Nanobody design review: a Clostridium prophage amidase

The binder covers a surface made mostly of loops, with a few helical residues, that mixes aromatic and aliphatic side chains with polar and charged ones. This surface belongs to the prophage LambdaCh01 N-acetylmuramoyl-L-alanine amidase from Clostridium, and the binder is a 126-residue nanobody. Every structure and outcome here is a computed view of the interface, with nothing measured at the bench.

Target sequence: MYIINPNLKFRGLSYGNNPKMIILHHAEASDCSIQDIHSWHLNNGWSGCGYNYFIKKDGSIYKGRPGNAIGAHCLSYNSVSIGICTEGRFNIERMGEAQYNSLKELTRYLQNKYNINKIYAHSELNETDCPGKNFPLSKIKKEASSNLQNA

Starting nanobody: EVQLVESGGGLVQAGDSLRLSCTASGRIPSSYYMAWFRQAPGKEREFVSVIHLSRKLTDYADSVRGRFSISADSAKNTVYLQMNSLKPEDTAVYYCAVMVRFRRGPFSLIAQATHWGQGTQVTVSS

Modelled complex:
């Protein structure tokens, strides 16, 4: 598994994130880069990309906001979580195999790195439909449970 | 139509605290969000803080996290912004807004606001 560092320039990050859970998102954009997300979040007044990781449809994985920085991706959970964003609009499309395999590998990596047991969709914690009705939530949660049994 | 009135602004010294209030003229549905934005001279209006009225879920711009606290009193139709450890960089007109949704993707937060207050000036001298 290879994680690309896009060298995003953040503006005034707050630190002290204590990751206890992984939170899953979609970009709500069928074609975007992590630089697009970074720009959108800067334009709205955040320090830049609010997610810690971003997975393109081709399965490439990008590093976003540092894991020890407080995120900007889930109201009330930004200081206790790692946010994974996936390229797509999963209310109207489905996740491809390459993207899902990268999500699975990244989830396993982050669970080991932070000793995380819990994986949530954004919609389980906030009032939103993110990451979309077609997002493979049950499938990734089963993978996350298997990872715990093998730890 | 709902009107929003901000109050509590003023001139203070660096390190001081202020508490802003935003009172709605009518009931805001509890599934909605209320937010604070600010606009410094020569800058675009920027997000400060948000609260979901029924769930009390909150978030903050990184520049104010740990210093500012948002809360709501639904009985009074009022949202508060407690601003501690104020800095000259916090000098701005502070606006209250109502939002039906709070979406981060390719969407402007400013464009998501359905109602705005007139603003209250906060000036922090060094």
């Amino acid at each position: 598994m290879y994680i690309i560092n896009p060298n995003l320039k953040f503006r005034g990050l707050s630190y002290g994130n204590n990751p206890k859970m992984i939170i899953l998102h979609h970009a709500e954009a069928s074609d975007c880069s992590i630089q697009d997300i970074h720009s959108w979040h800067l334009n709205n007044g955040w320090s830049g990309c609010g997610y810690n990781y971003f997975i393109k449809k081709d399965g490439s994985i990008y590093k976003g906001r540092p894991g020890n920085a407080i995120g900007a991706h889930c109201l009330s959970y930004n200081s206790v979580s790692i946010g994974i964003c996936t390229e797509g609009r999963f209310n109207i499309e489905r996740m491809g195999e390459a993207q899902y395999n990268s999500l699975k590998e990244l989830t396993r990596y982050l669970q080991n790195k932070y000793n995380i047991n819990k994986i949530y969709a954004h919609s389980e914690l906030n009032e939103t439909d993110c990451p979309g009705k077609n997002f493979p939530l049950s499938k990734i949660k089963k993978e996350a449970s298997s990872n715990l049994q093998n730890a | 139509e709902v009107q929003l009135v901000e109050s509590g602004g003023g001139l203070v010294q660096a390190g001081d605290s202020l508490r802003l209030s935003c009172t709605a003229s009518g009931r805001i549905p509890s599934s909605y969000y209320m937010a604070w934005f600010r606009q410094a001279p020569g800058k675009e209006r920027e997000f400060v803080s948000v609260i979901h009225l029924s769930r009390k879920l909150t978030d903050y711009a990184d520049s104010v996290r740990g210093r500012f606290s948002i809360s709501a009193d639904s009985a009074k139709n009022t949202v508060y912004l407690q601003m501690n450890s104020l800095k000259p960089e916090d000098t701005a007109v502070y606006y209250c807004a109502v939002m039906v949704r709070f979406r981060r993707g390719p969407f402007s937060l400013i464009a998501q606001a359905t109602h705005w207050g007139q603003g209250t000036q906060v000036t922090v001298s060094s």

Numbering runs sequentially along each chain, without an antibody scheme. All changes are in the binder, and each mutant is built on and compared with the current lead, initially the starting nanobody.

1. Changing threonine 58 to histidine and aspartate 59 to leucine is predicted to destabilize the complex greatly. In the current lead, CDR2 residue Thr58 hydrogen bonds through its backbone to target Ser76, while Asp59 rests against target Leu75 and hydrogen bonds to Asn78. Leucine cannot make that side-chain bond, but the mutant has no reliable pose, and neither change can be blamed alone.

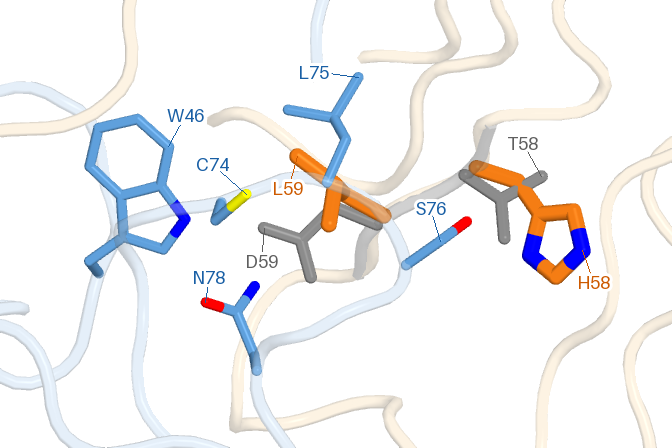
Threonine 58 to histidine and aspartate 59 to leucine, overlaid on the earlier pose near target Leu75, Ser76 and Asn78, with old side chains gray, new ones orange and target residues blue. Each close-up shows one of several predicted models, with close polar atoms joined by dashes; a bond that most other predictions lack is treated as absent in the text.

2. Tyrosine 33 to aspartate with arginine 55 to histidine is computed to be highly unfavorable. Tyr33, in CDR1, lies against target Leu75 and hydrogen bonds to the backbone of Glu127, and Arg55, in CDR2, forms a salt bridge with that glutamate. The mutant cannot be placed with confidence. Adding an acid while removing a positive charge plausibly suits this acidic spot poorly.

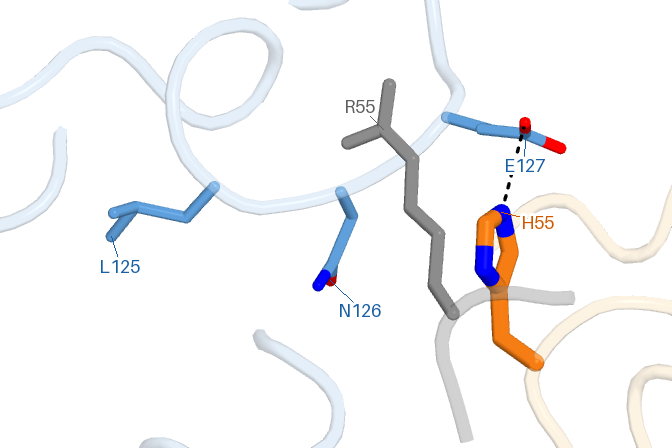
Arginine 55 to histidine, with target Leu125, Asn126 and Glu127.

3. Next to the current lead, the arginine 55 to phenylalanine mutant is predicted to bind far worse. A neutral ring cannot replace the salt bridge to target Glu127, and no dependable pose emerges. This change stands alone, so it suggests that the charge pair matters, which also fits the histidine result.

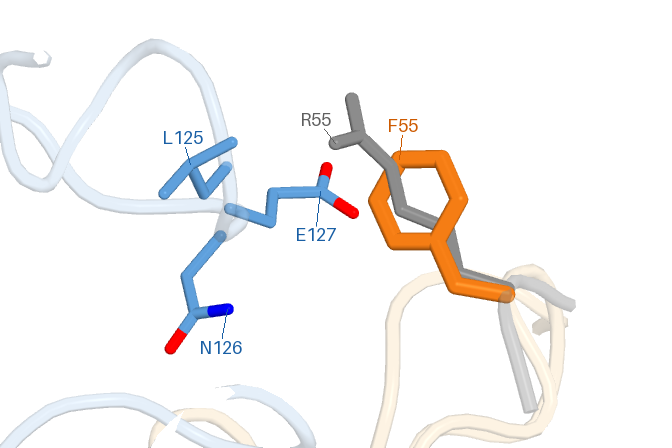
Arginine 55 to phenylalanine, overlaid on the earlier pose beside target Leu125, Asn126 and Glu127.

4. Change valine 50 to phenylalanine and leucine 57 to isoleucine, and the nanobody ends up a much weaker predicted binder. Both CDR2 residues touch target Leu75 in the current lead, and Leu57 also reaches Ser76 and Asn126. The replacements are still hydrophobic, yet the pose becomes uncertain. Shape may be the problem, through either the larger ring or isoleucine's branch near the backbone.

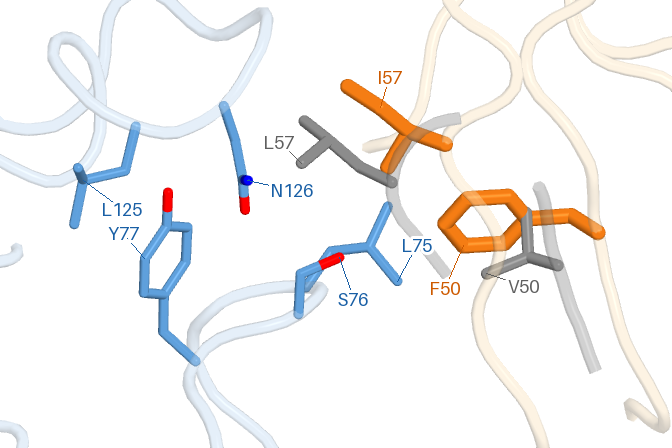
Valine 50 to phenylalanine and leucine 57 to isoleucine, with target Leu75, Ser76 and Asn126.

5. Serine 54 changes to alanine in CDR2 and isoleucine 110 to leucine in CDR3, and the modelled outcome is a decline in binding. Neither position holds a steady contact with the target before or after, so the contacts do not explain the result.

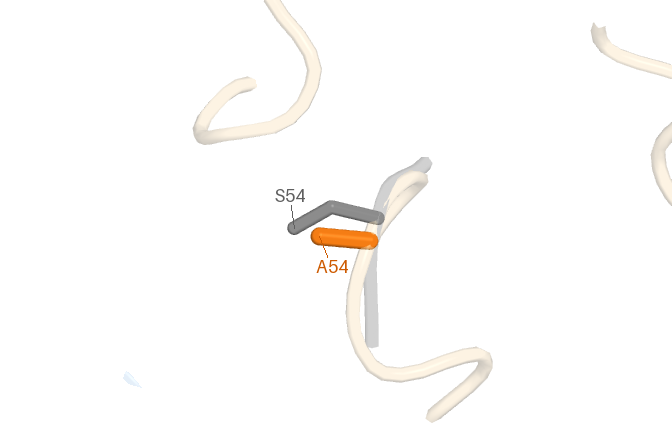
Serine 54 to alanine, with no target residue near enough to draw.

6. Arginine 103 to tyrosine with leucine 109 to glutamate strongly destabilizes the predicted complex. In CDR3, Arg103 forms a salt bridge with target Glu28, while Leu109 lies against target Asn44 and Trp46 and hydrogen bonds to Asn44 through its backbone. The mutant has no trustworthy pose. It gives up the charge pair and puts an acid where a hydrophobic side chain meets tryptophan, and either could be costly.

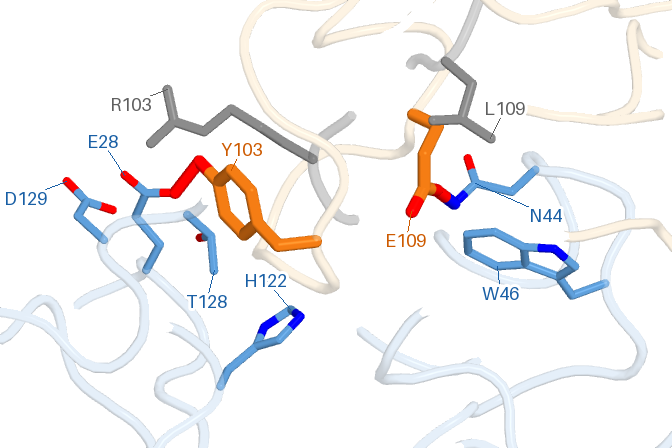
Arginine 103 to tyrosine and leucine 109 to glutamate, with target Glu28, Asn44 and Trp46.

7. Valine 50 to glycine is predicted to be very unfavorable. Glycine removes the side chain that meets target Leu75, and the binder no longer settles into a clear pose. Together with the phenylalanine mutant, this suggests that the site wants a modest hydrophobic group, though glycine could also loosen the binder's own structure.

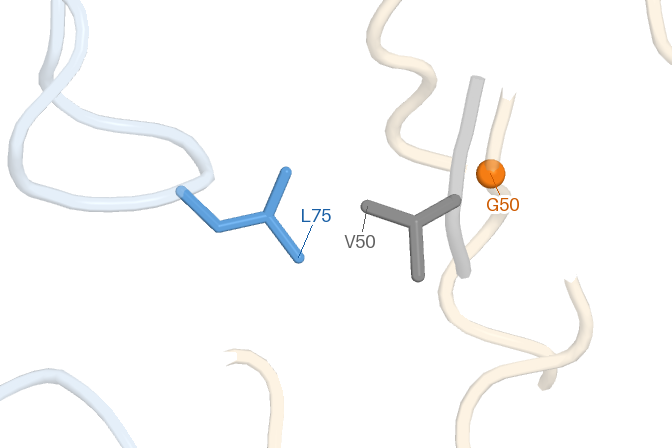
Valine 50 to glycine, with target Leu75.

8. Compared with the current lead, the mutant with aspartate 59 to glycine and proline 106 to methionine is predicted to bind far better. Gly59 gives up the hydrogen bond to target Asn78 and only grazes Leu75, while Met106, in CDR3, rests on target Trp40 as proline does. The backbone of binder Tyr60 gains a hydrogen bond to target Trp46, although the Arg65 residues of the two chains now bring like charges close. Removing the aspartate may let the binder seat more comfortably, but this mutant alone cannot divide the credit. It becomes the current lead with both changes.

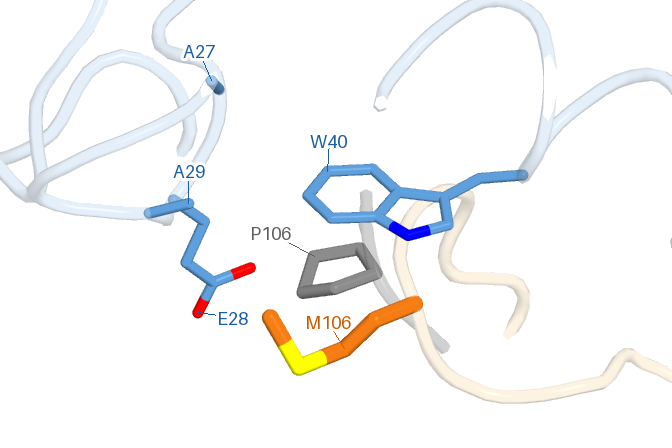
Proline 106 to methionine, with target Ala27, Glu28, Ala29 and Trp40.

9. With glycine 59 to lysine and serine 108 to histidine, the nanobody becomes a much weaker binder in the prediction. Gly59 only brushes target Leu75, and Ser108, in CDR3, only brushes target Asn44. No convincing pose remains. Both replacements are larger, so light contact may not mean spare room, and crowding at 59 would also fit the leucine mutant.

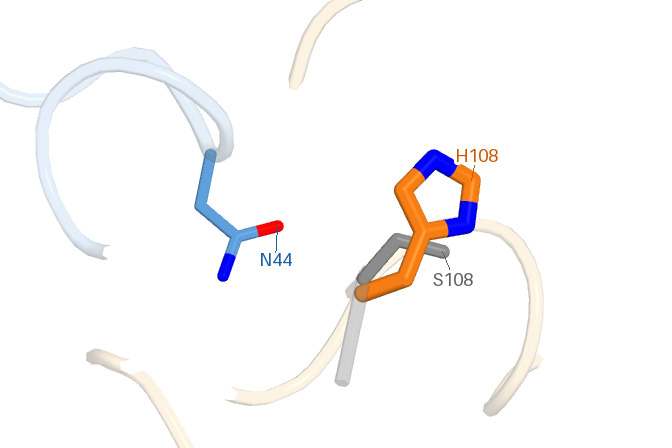
Serine 108 to histidine, overlaid on the earlier pose beside target Asn44.

10. Tyrosine 33 changes to lysine, and the expected outcome is a steep decline in binding. Lysine might seem a good partner for target Glu127, but tyrosine bonds to that residue's backbone and also covers Leu75. The mutant lacks a reliable pose. With both an acid and a base faring poorly here, the ring and its hydroxyl appear more useful than charge.

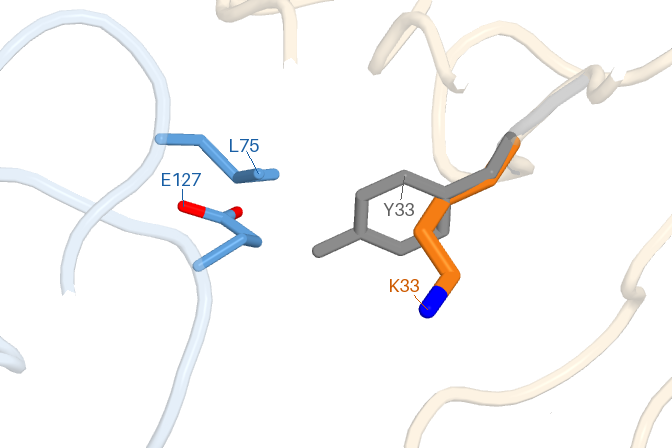
Tyrosine 33 to lysine, overlaid on the earlier pose near target Leu75 and Glu127.

11. Glycine 105 to tyrosine is computed to destabilize the complex severely. This CDR3 glycine lightly touches target Trp40, His41 and Asn44. Tyrosine lies against target Trp46, Ala72, His73 and Leu75 and makes backbone hydrogen bonds to His41 and Tyr51, but the binder adopts a different pose. The ring probably does not fit the original arrangement, so its new contacts cannot be read as simple additions.

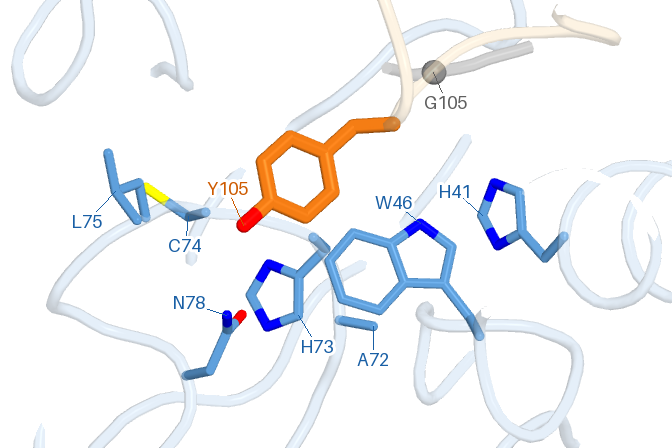
Glycine 105 to tyrosine, with the earlier binder overlaid on the new pose near target His41, Trp46, Ala72, His73 and Leu75.

12. Methionine 106 to proline is predicted to be favorable. Both residues rest on target Trp40, so the contacts do not separate them, though proline may steady the loop. The mutant becomes the current lead. It differs from the start only by Gly59, which assigns the large gain in mutant 8 to that change.

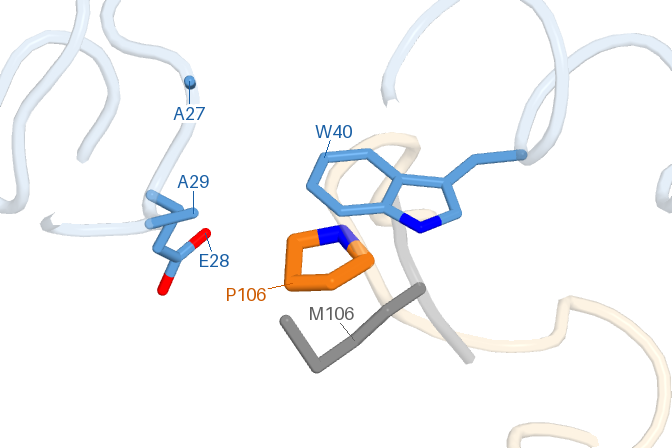
Methionine 106 to proline, with target Ala27, Glu28, Ala29 and Trp40.

13. Against the current lead, the mutant with arginine 103 to glycine and arginine 104 to tyrosine binds better in the model. Arg104, in CDR3, lies against target Trp46 and His73 and hydrogen bonds to the backbone of Ala72. Tyr104 trades that bond for one from its own backbone to target His41, and packs against Trp46, Ala72, His73 and His122. Gly103 merely skims target Trp46, but binder Arg101 takes over the salt bridge to target Glu28, while binder Phe107 loses its contact with that glutamate. An aromatic ring plausibly suits this ring-lined site, though neither change is tested alone. Both carry forward into the current lead.

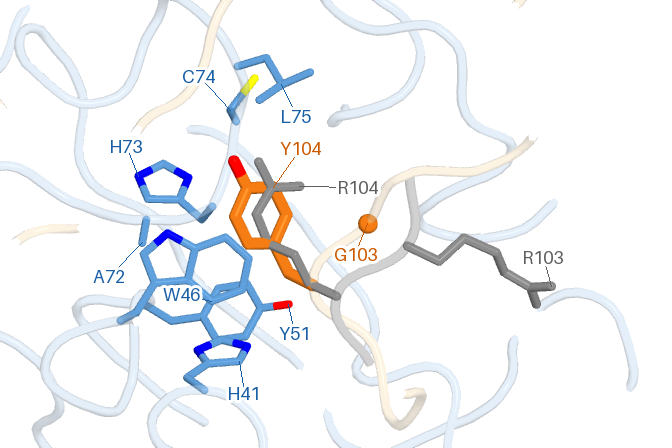
Arginine 103 to glycine and arginine 104 to tyrosine, with target His41, Trp46, Ala72 and His73.

14. Introduce leucine 57 to phenylalanine and tyrosine 104 to leucine, and the result is a far weaker predicted binder, with no well-defined pose. Leucine at 104 may be too short to span target Trp46, His73 and His122, as tyrosine does. Phenylalanine may equally be too bulky where Leu57 meets target Leu75 and Asn126.

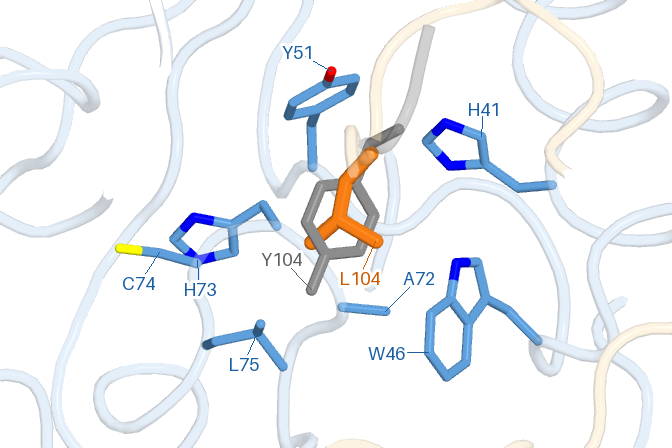
Tyrosine 104 to leucine, with target His41, Trp46, Ala72 and His73.

15. Glycine 59 changes to phenylalanine and glycine 105 to leucine, and predicted binding declines sharply. In the current lead, Gly59 makes only slight contact with target Leu75, and Gly105 with target Ala27 and Trp40. The mutant cannot be positioned reliably. Crowding at either site would agree with the other bulky replacements there.

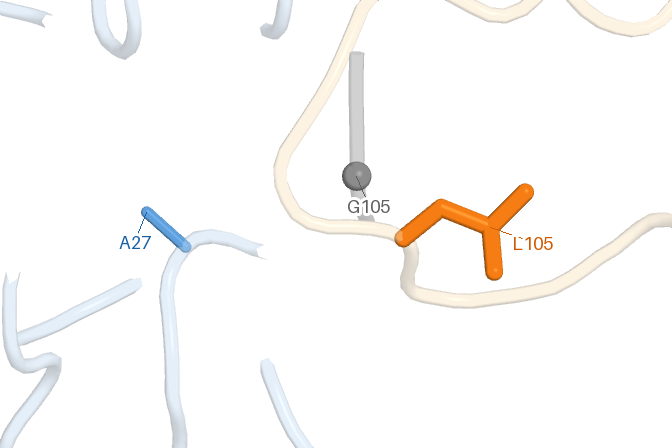
Glycine 105 to leucine, with target Ala27.

16. Histidine 52 to glutamine with serine 108 to asparagine destabilizes the modelled complex. His52, in CDR2, hydrogen bonds to target Glu127 in the starting design but scarcely reaches it in the current lead. Gln52 packs against that glutamate, as binder Arg55 now does, and Asn108 touches target Asn44 as lightly as serine. These contacts offer no clear reason for the loss.

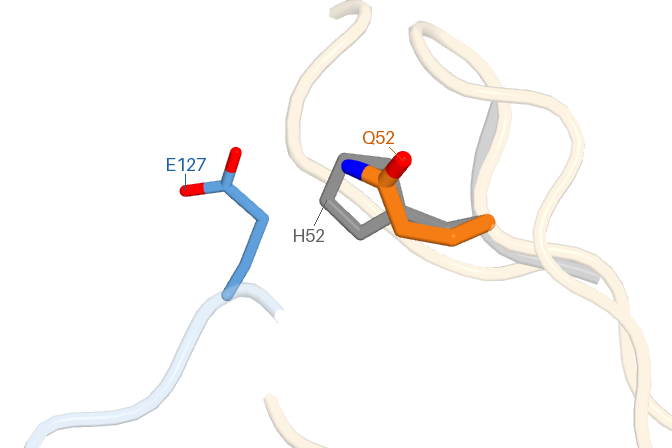
Histidine 52 to glutamine, with target Glu127.

17. Threonine 58 to methionine with glycine 105 to leucine is computed to be strongly unfavorable. Met58 keeps the backbone bonding to target Ser76. Leu105 presses against target Trp40, His41 and Tyr51, and binder Tyr104 gains contact with target Cys74 and Leu75 and a hydrogen bond to Asn78. However, binder Tyr60 loses its bond to target Trp46, and binder Asp62 loses its packing on target Ser47 and its bond to that residue's backbone. Bulk at 105 may be shifting the binder at the framework's expense, although a role for methionine is not excluded.

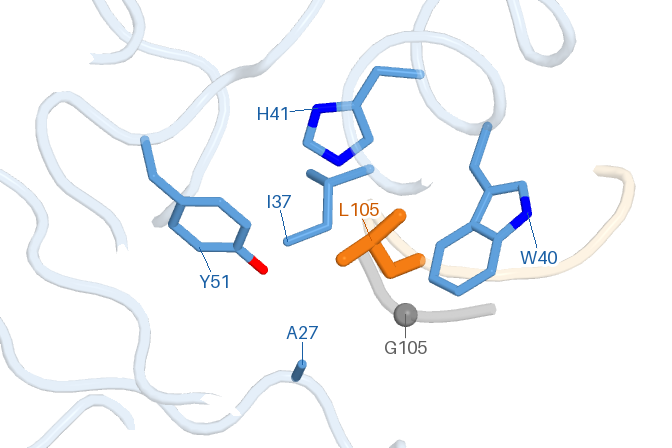
Glycine 105 to leucine, with target Ala27, Trp40, His41 and Tyr51.

The best design is mutant 13, which carries aspartate 59 to glycine, arginine 103 to glycine and arginine 104 to tyrosine. It is predicted to bind far better than the start, with a confidently modelled interface.

Final nanobody: EVQLVESGGGLVQAGDSLRLSCTASGRIPSSYYMAWFRQAPGKEREFVSVIHLSRKLTGYADSVRGRFSISADSAKNTVYLQMNSLKPEDTAVYYCAVMVRFGYGPFSLIAQATHWGQGTQVTVSS

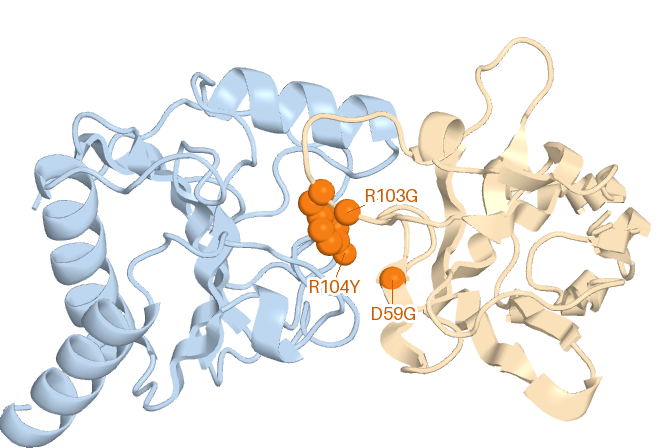
The whole final complex, with the target pale blue, the binder pale orange and side chains that differ from the start as orange spheres.

The predictions favor close-fitting hydrophobic cover for two target residues. Leu75 is met by binder Tyr33, Val50, Leu57 and Phe102, and Trp46 by binder Phe47, Phe102, Tyr104 and Leu109. Tyrosine at 104, tested together with glycine at 103, also reaches the target's His73 and His122, and proline is preferred to methionine at 106 against target Trp40.

Around this core, the favored design pairs binder Arg55 with target Glu127, binder Arg101 with target Glu28, and binder Asp62 with target Arg65 and Ser47. The binder's backbone supplies hydrogen bonds from position 58 to target Ser76, from 60 to Trp46, and from 107 and 109 to Asn44.

Glycine is favored at 59, the source of the largest predicted gain, and at 105. The predictions argue against bulk at either position, against charge at 33, and against stripping the side chain from 50 or the positive charge from 55. They also warn against choosing a change for its added contacts, since these can come with a shifted pose or with losses along the framework.